User: The target is a flavodoxin family protein from Fusobacteriaceae.

Target sequence: MTDRTLVVYSSLTGNTKAVAEKIFDIIEGDKEIVSINNIKNVDTDNFQKIIIGFWVDKGTADKRTKDFIKTLSNKKIAFLGTLGADPESQHGNDVRERVSKLCSEKNTLLGGFLCRGKIDPKLVEKMGKFPFKLVHPLTPERLARIEAAKSHPNEKDFLEAQEYFKNIL

Starting nanobody, numbered sequentially along the chain: QVQLQESGGGLVQAGGSLRLSCAASGSTFSLFRMGWYRQAPGKLRELVAAIFSSGSIEYADSVKGRFTISRDNAKNTVYLQMNSLKAEDTAVYYCNAIVVRGRDLLPYWGQGTQVTVSS

Backbone model:
Amino acid sequence: MTDRTLVVYSSLTGNTKAVAEKIFDIIEGDKEIVSINNIKNVDTDNFQKIIIGFWVDKGTADKRTKDFIKTLSNKKIAFLGTLGADPESQHGNDVRERVSKLCSEKNTLLGGFLCRGKIDPKLVEKMGKFPFKLVHPLTPERLARIEAAKSHPNEKDFLEAQEYFKNIL
Amino acid sequence: QVQLQESGGGLVQAGGSLRLSCAASGSTFSLFRMGWYRQAPGKLRELVAAIFSSGSIEYADSVKGRFTISRDNAKNTVYLQMNSLKAEDTAVYYCNAIVVRGRDLLPYWGQGTQVTVSS
């Protein structure tokens, strides 16, 4: 029996969608890609492998993604996450552990990949206004992070994501 | 690149104990998670226990209180102490390691070791 692969992505500003589509291109065999907004139109029982794309919210996968993972059992799961911070930082490691635990609870974890993505310009604008300015000030360090993320995801990110998923799928 | 060597499986009477070990070796790597999955005939592979480099531990509900996972960081080795074994614990037990390399989580699997619990 040949494993069928489903790619499900949750994307706020398009970062996760872009990387998920690049990953989809290199998957061999029977495959399907769907936005999490349309997941109820897909019978997940028909798929043995699921690649789950999410954006990082509050140090973990976004809520829709977390809720979706909890509905799955007996699948082989790999994840793709996008975040504004450095994927190799401690924040990235915390995200990896939290999402790995969710995926491992009722499923087999194949692996995961984190990718930097540009921070929503509308959110950056909001962070500079009251009351967010008082609670979450735009320090020089935070502004540098936003600037470093602006060029992501880029062609190098796409190629590295593709190479990673070719290796583990 | 990373090799996993399992030991400690075998035949044991119900109520007995076994200790599995799994040593990771190879080129330089950063361990993220090590642990054990098992697969009984006709069933899907399921998590038994895992330990993260952070020290966080996961157990399947079916083994809580009976199995204990531990590690020896100097040897890159994880141990599974299995007490109060039941016939339903009969399975092939697979060591699994996940290493972090850059932004990649890379999985490695052992060849499996048979655990058989007789009544």

All structures and binding effects here are computed, not measured.

Is changing the binder's Leu105 to Phe and Pro107 to Ser predicted to improve binding?

Advisor: No, a large regression is predicted. In the starting CDR3, Leu105 nestles against target Phe79, Arg96, Gly111 and Gly112, while Pro107 rests on target Leu110. The variant cannot be placed reliably. A rigid ring may fit poorly where leucine sits, but either substitution could be responsible.

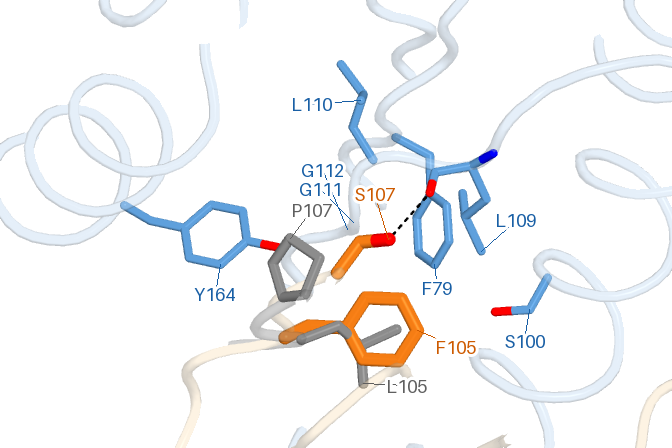
Binder Leu105 to Phe and Pro107 to Ser, with old side chains gray, new ones orange, and target residues including Phe79 and Leu110 blue. Dashes in these pictures mark polar contacts in a single prediction; the description keeps to bonds found in a majority of the models.

User: What is the net effect of Phe52 to Trp with Leu105 to Gly?

Advisor: A large net loss in predicted binding. In CDR2, Trp52 covers target Glu97, Ser100 and Lys101, as phenylalanine does. Gly105 keeps the backbone hydrogen bonds to target Gly112 and Tyr164 but gives up leucine's packing, and binder Arg33 loses its hydrogen bond to target Ser104. New contacts with target Arg96 do not compensate. The missing leucine side chain is a likely cause, though it is not tested alone.

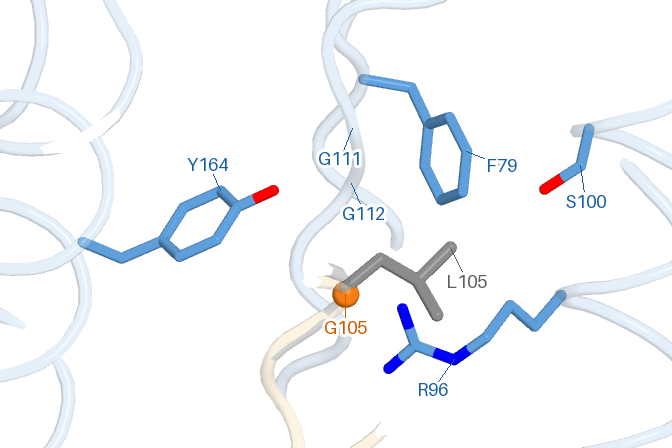
Binder Leu105 to Gly beside target Phe79, Gly112 and Tyr164.

User: Tell me what Arg33 to Met with Leu106 to Phe does to affinity.

Advisor: It sharply lowers predicted affinity. In the incumbent, still the starting design, CDR1's Arg33 hydrogen-bonds to target Ser104, and CDR3's Leu106 leans on target Tyr164. Methionine cannot donate that hydrogen bond, but without a dependable model of the variant the cause stays open.

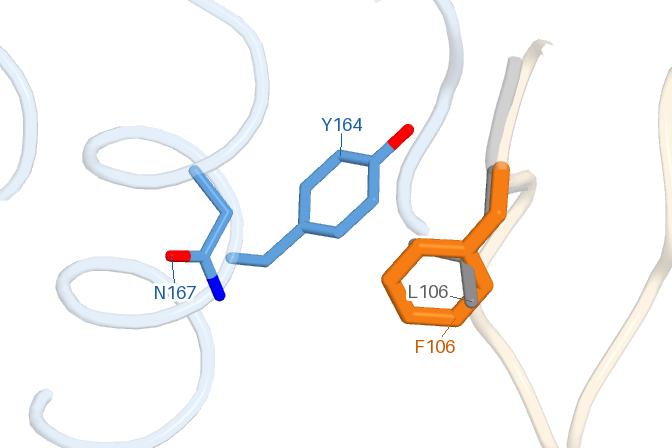
Binder Leu106 to Phe near target Tyr164 and Asn167.

User: How does Phe52 to Thr with Asp104 to Ile look for binding?

Advisor: Poor; predicted binding deteriorates greatly. Threonine removes the ring lying across target Glu97, Ser100 and Lys101, while isoleucine replaces a CDR3 acid beside target Phe113 and Tyr164. No convincing arrangement emerges to show what either new residue does.

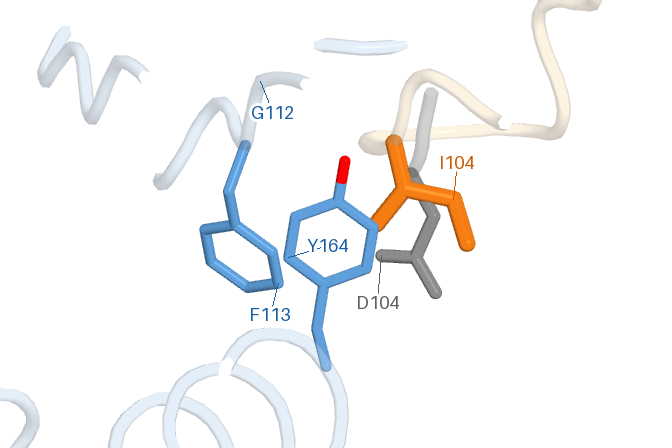
Binder Asp104 to Ile near target Phe113 and Tyr164.

User: Does Arg33 to Met with Arg103 to Asn improve binding?

Advisor: No, the prediction is a severe regression. CDR3's Arg103 forms salt bridges with target Asp157 and Glu160, lies against Pro87 and Phe113, and pairs its backbone with that of Leu114. Short, neutral asparagine cannot supply those salt bridges. However, the variant's placement is uncertain, and losing Arg33 could also account for the drop.

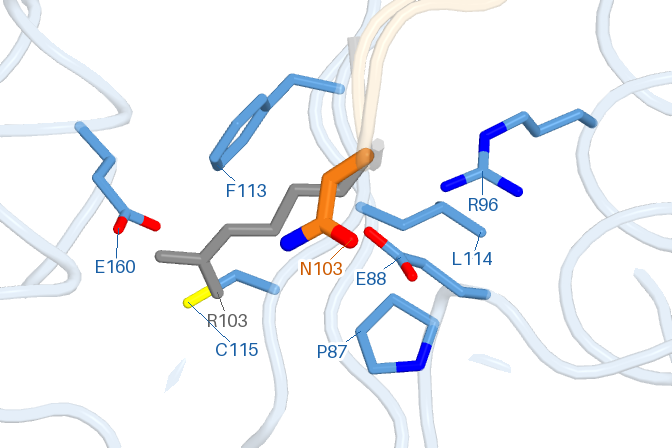
Binder Arg103 to Asn among target Pro87, Phe113, Leu114 and Glu160.

User: What is the net effect of Phe52 to Tyr with Pro107 to Ala?

Advisor: A net gain in predicted binding, and both substitutions enter the incumbent. Tyr52 keeps an aromatic face against the target helix at Glu97, Ser100 and Lys101. Ala107 only grazes target Leu110, where proline makes fuller contact, and binder Val100 now meets target Arg96. Replacing proline might let CDR3 settle differently, but neither substitution can be credited alone.

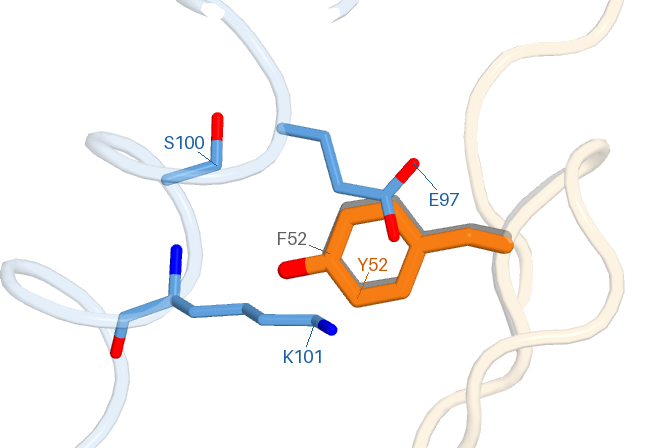
Binder Phe52 to Tyr beside target Glu97, Ser100 and Lys101.

User: Tell me what Arg33 to Thr with Leu105 to Thr does to affinity.

Advisor: It lowers computed affinity steeply. Threonine may be too short at position 33 to reach target Ser104, and too small and polar at 105 to replace leucine against target Phe79. Both ideas are inferences, since the variant yields no trustworthy complex.

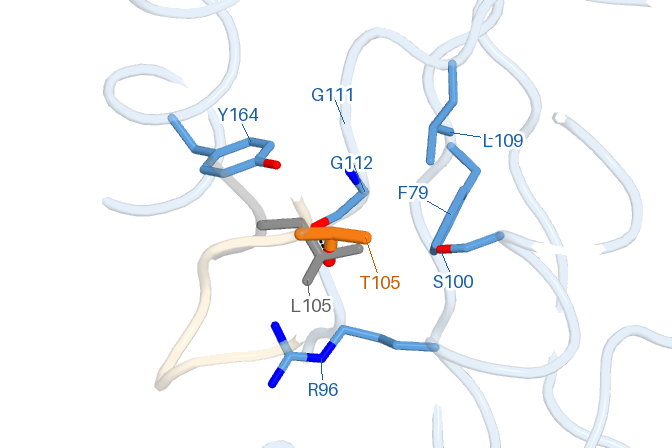
Binder Leu105 to Thr near target Phe79, Arg96 and Gly112.

User: How does Phe32 to Ile look?

Advisor: Poor; modelled binding becomes far weaker. In CDR1, Phe32 spans target Arg96, Glu97 and Ser100, whereas isoleucine no longer reaches Ser100. Elsewhere, binder Arg103 adds packing against target Glu160, but binder Glu58 comes close to the like-charged target Glu105. As a lone substitution, this suggests that a broad, flat ring suits this helix surface better than a branched chain.

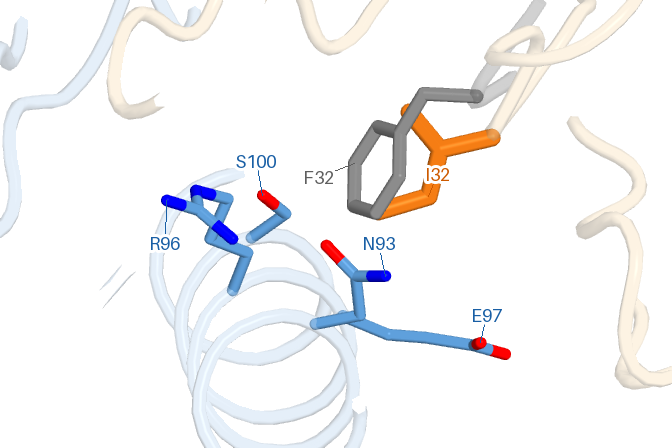
Binder Phe32 to Ile beside target Arg96, Glu97 and Ser100.

User: Is Tyr52 to Arg an improvement?

Advisor: No, it is a large predicted regression. It trades the ring covering target Glu97, Ser100 and Lys101 for a flexible, positive chain. Arginine could in principle pair with Glu97, but lost ring packing or repulsion from Lys101 may matter more. The modelled complex is too uncertain to tell.

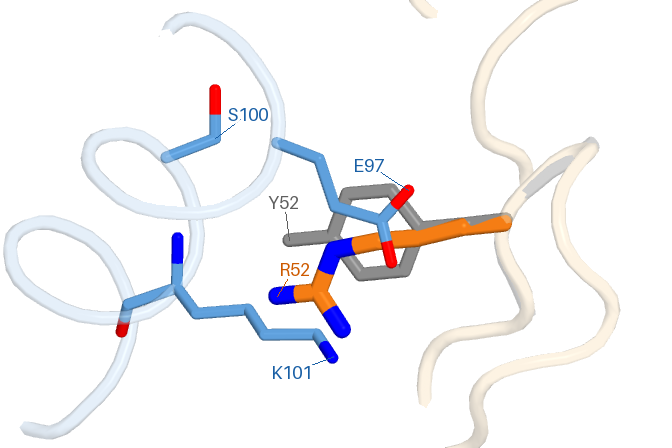
Binder Tyr52 to Arg, overlaid on the earlier design's pose, near target Glu97, Ser100 and Lys101.

User: What is the net effect of Arg33 to Gly with Gly102 to Val?

Advisor: A heavy net loss in expected binding. Glycine removes the side chain that bonds to target Ser104, and valine may restrict the CDR3 backbone just before binder Arg103. No clear binding mode emerges. Each replacement of Arg33 fares badly, but always alongside another substitution.

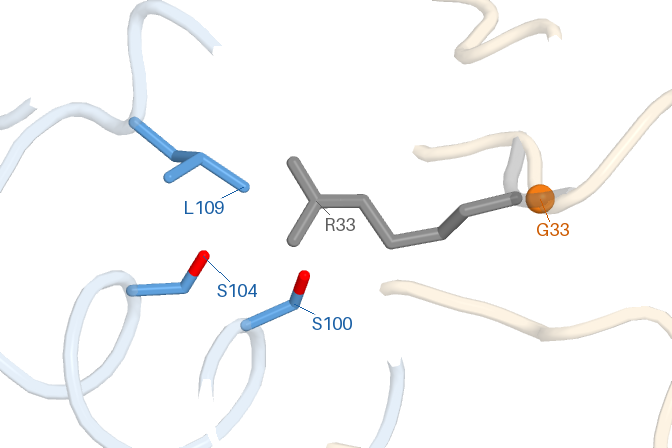
Binder Arg33 to Gly, overlaid on the earlier design's pose, near target Ser100, Ser104 and Leu109.

User: Tell me what Ser54 to Lys does to affinity.

Advisor: It lowers predicted affinity greatly. CDR2's Ser54 hydrogen-bonds to target Glu97, while lysine instead forms a salt bridge with target Asp94. That exchange does not explain so large a loss, but it shows that a new charge pair is no guarantee of a gain.

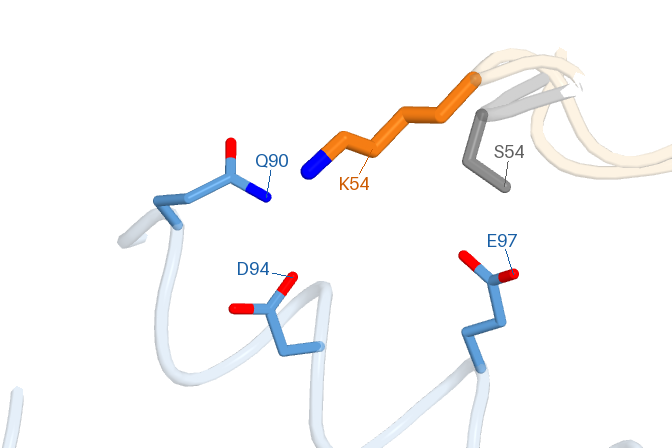
Binder Ser54 to Lys near target Gln90, Asp94 and Glu97.

User: How does Glu58 to Gln look?

Advisor: Promising: predicted binding improves, and Gln58 joins the incumbent. This CDR2 residue still lies against target Lys101 and now also hydrogen-bonds to its backbone. Glutamine has nearly glutamate's shape, but its amide can donate a hydrogen bond to a carbonyl. Removing a negative charge near target Glu105 may help too.

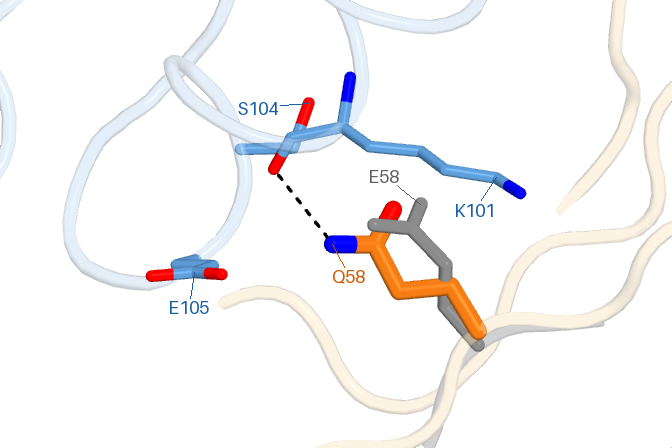
Binder Glu58 to Gln beside target Lys101, Ser104 and Glu105.

User: Does Val100 to Arg with Asp104 to Trp improve binding?

Advisor: Yes, an improvement is predicted, and both are carried forward. Where the incumbent's Asp104 touches only target Tyr164, tryptophan spreads across Phe113, Glu160, Glu163 and Tyr164 and hydrogen-bonds to Glu160. Arg100 keeps valine's contact with target Arg96, despite their like charges, and adds packing and a hydrogen bond with target Asn93. Wider CDR3 coverage plausibly explains the gain, though each substitution's share is unknown.

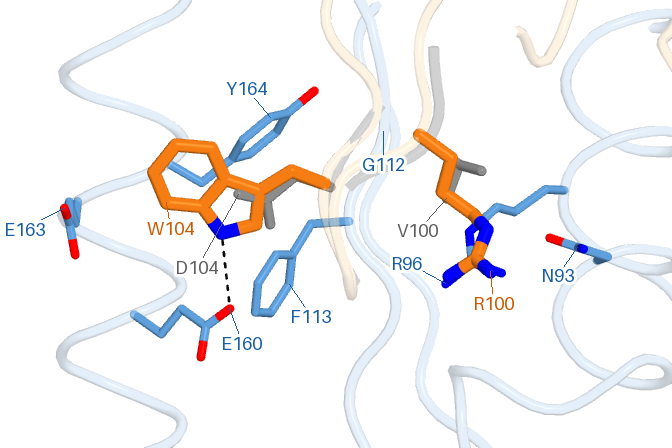
Binder Val100 to Arg and Asp104 to Trp with target Asn93, Arg96, Phe113, Glu160 and Tyr164.

User: What is the net effect of Ser54 to Tyr?

Advisor: Essentially no net effect is predicted, so the incumbent stays. Tyrosine exchanges serine's bond to target Glu97 for contact with target Gln90 and Asn93, including a hydrogen bond to the latter. Meanwhile, binder Tyr52 loses a hydrogen bond to the backbone of target Lys101, and binder Arg100 loses its packing against Asn93. Gains and losses may cancel.

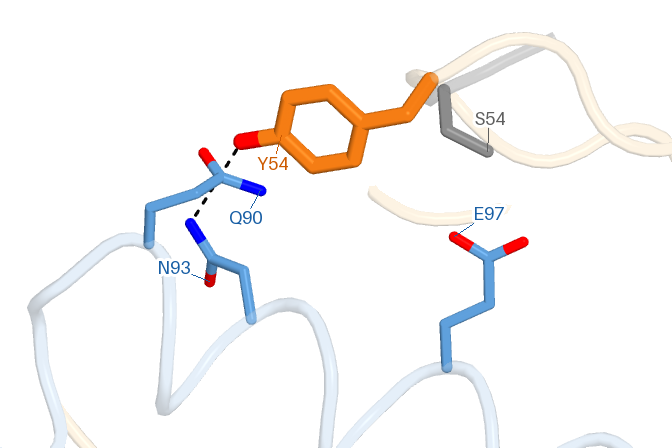
Binder Ser54 to Tyr near target Gln90, Asn93 and Glu97.

User: Tell me what Ser54 to Asp with Arg100 to Lys does to affinity.

Advisor: It leaves predicted affinity about unchanged, and neither is kept. Asp54 puts a negative charge near target Glu97 in place of a hydrogen bond. Lys100 stays against target Asn93 and Arg96 but drops the hydrogen bond to Asn93. Neither bond seems essential, although opposing effects could be hidden in the pair.

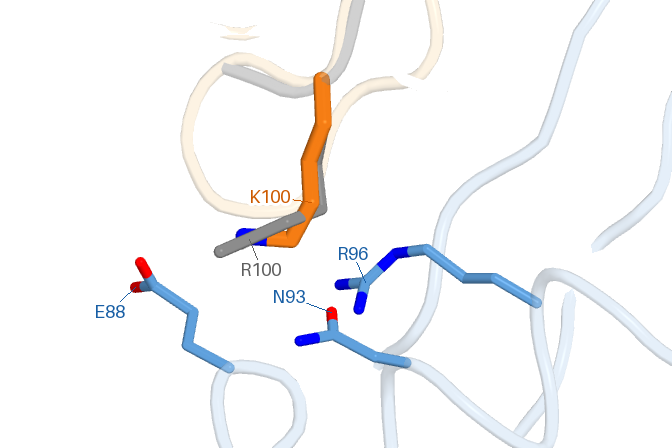
Binder Arg100 to Lys near target Glu88, Asn93 and Arg96.

User: How does Phe32 to Trp with Tyr52 to Leu look?

Advisor: Poor; computed binding deteriorates badly. Trp32 finds no stable contact to replace phenylalanine's hold on the helix, and Leu52 touches target Glu97 but no longer Ser100 or Lys101. Binder Ser54 and Ser56 lose their bonds to Glu97, and framework Tyr37 loses its packing against target Thr108. New CDR3 contacts with target Glu88 and Asn167 do not make up for this. Both positions appear sensitive to shape, though their effects are entangled here.

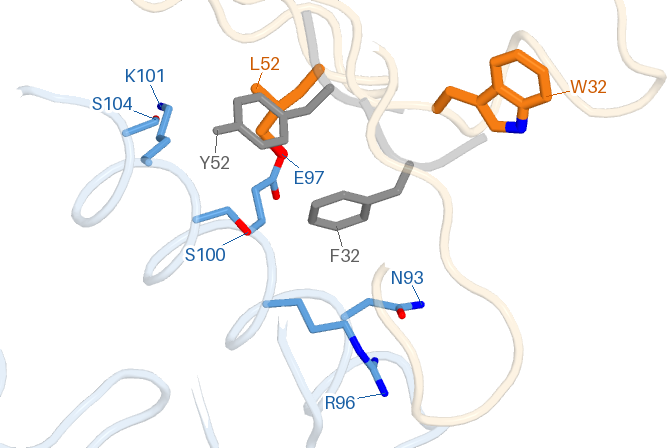
Binder Phe32 to Trp and Tyr52 to Leu beside target Arg96, Glu97, Ser100 and Lys101.

User: Which design is best overall, and what does this target want from a binder?

Advisor: The best carries Phe52 to Tyr, Glu58 to Gln, Val100 to Arg, Asp104 to Trp and Pro107 to Ala. It is predicted to bind far better than the start, with a confidently modelled interface.

Final sequence: QVQLQESGGGLVQAGGSLRLSCAASGSTFSLFRMGWYRQAPGKLRELVAAIYSSGSIQYADSVKGRFTISRDNAKNTVYLQMNSLKAEDTAVYYCNAIVRRGRWLLAYWGQGTQVTVSS

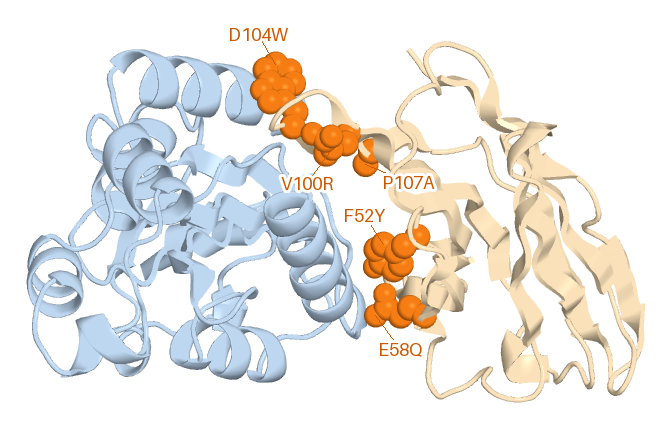
The whole final complex, with the target pale blue, the binder pale orange and side chains that differ from the start as orange spheres.

Along the target helix from Arg96 to Ser104, the predictions favor aromatic rings at binder Phe32 and Tyr52, supported by hydrogen-bond donors: a neutral Gln58 and probably Arg33.

In CDR3, they favor backbone pairing with the target strand at Gly112 and Leu114. The preferred side chains there are a positive Arg103 for target Asp157 and Glu160, a broad Trp104 over target Phe113 and Tyr164, and an aliphatic Leu105 against target Phe79, though all these preferences rest on paired substitutions. Binder position 100 appears to accept arginine or lysine, and 54 tolerates serine, tyrosine and apparently aspartate.

The predictions argue against isoleucine at 32, arginine at 52 and lysine at 54, and more tentatively against enlarging Phe32 or replacing Arg33, Arg103 or Leu105.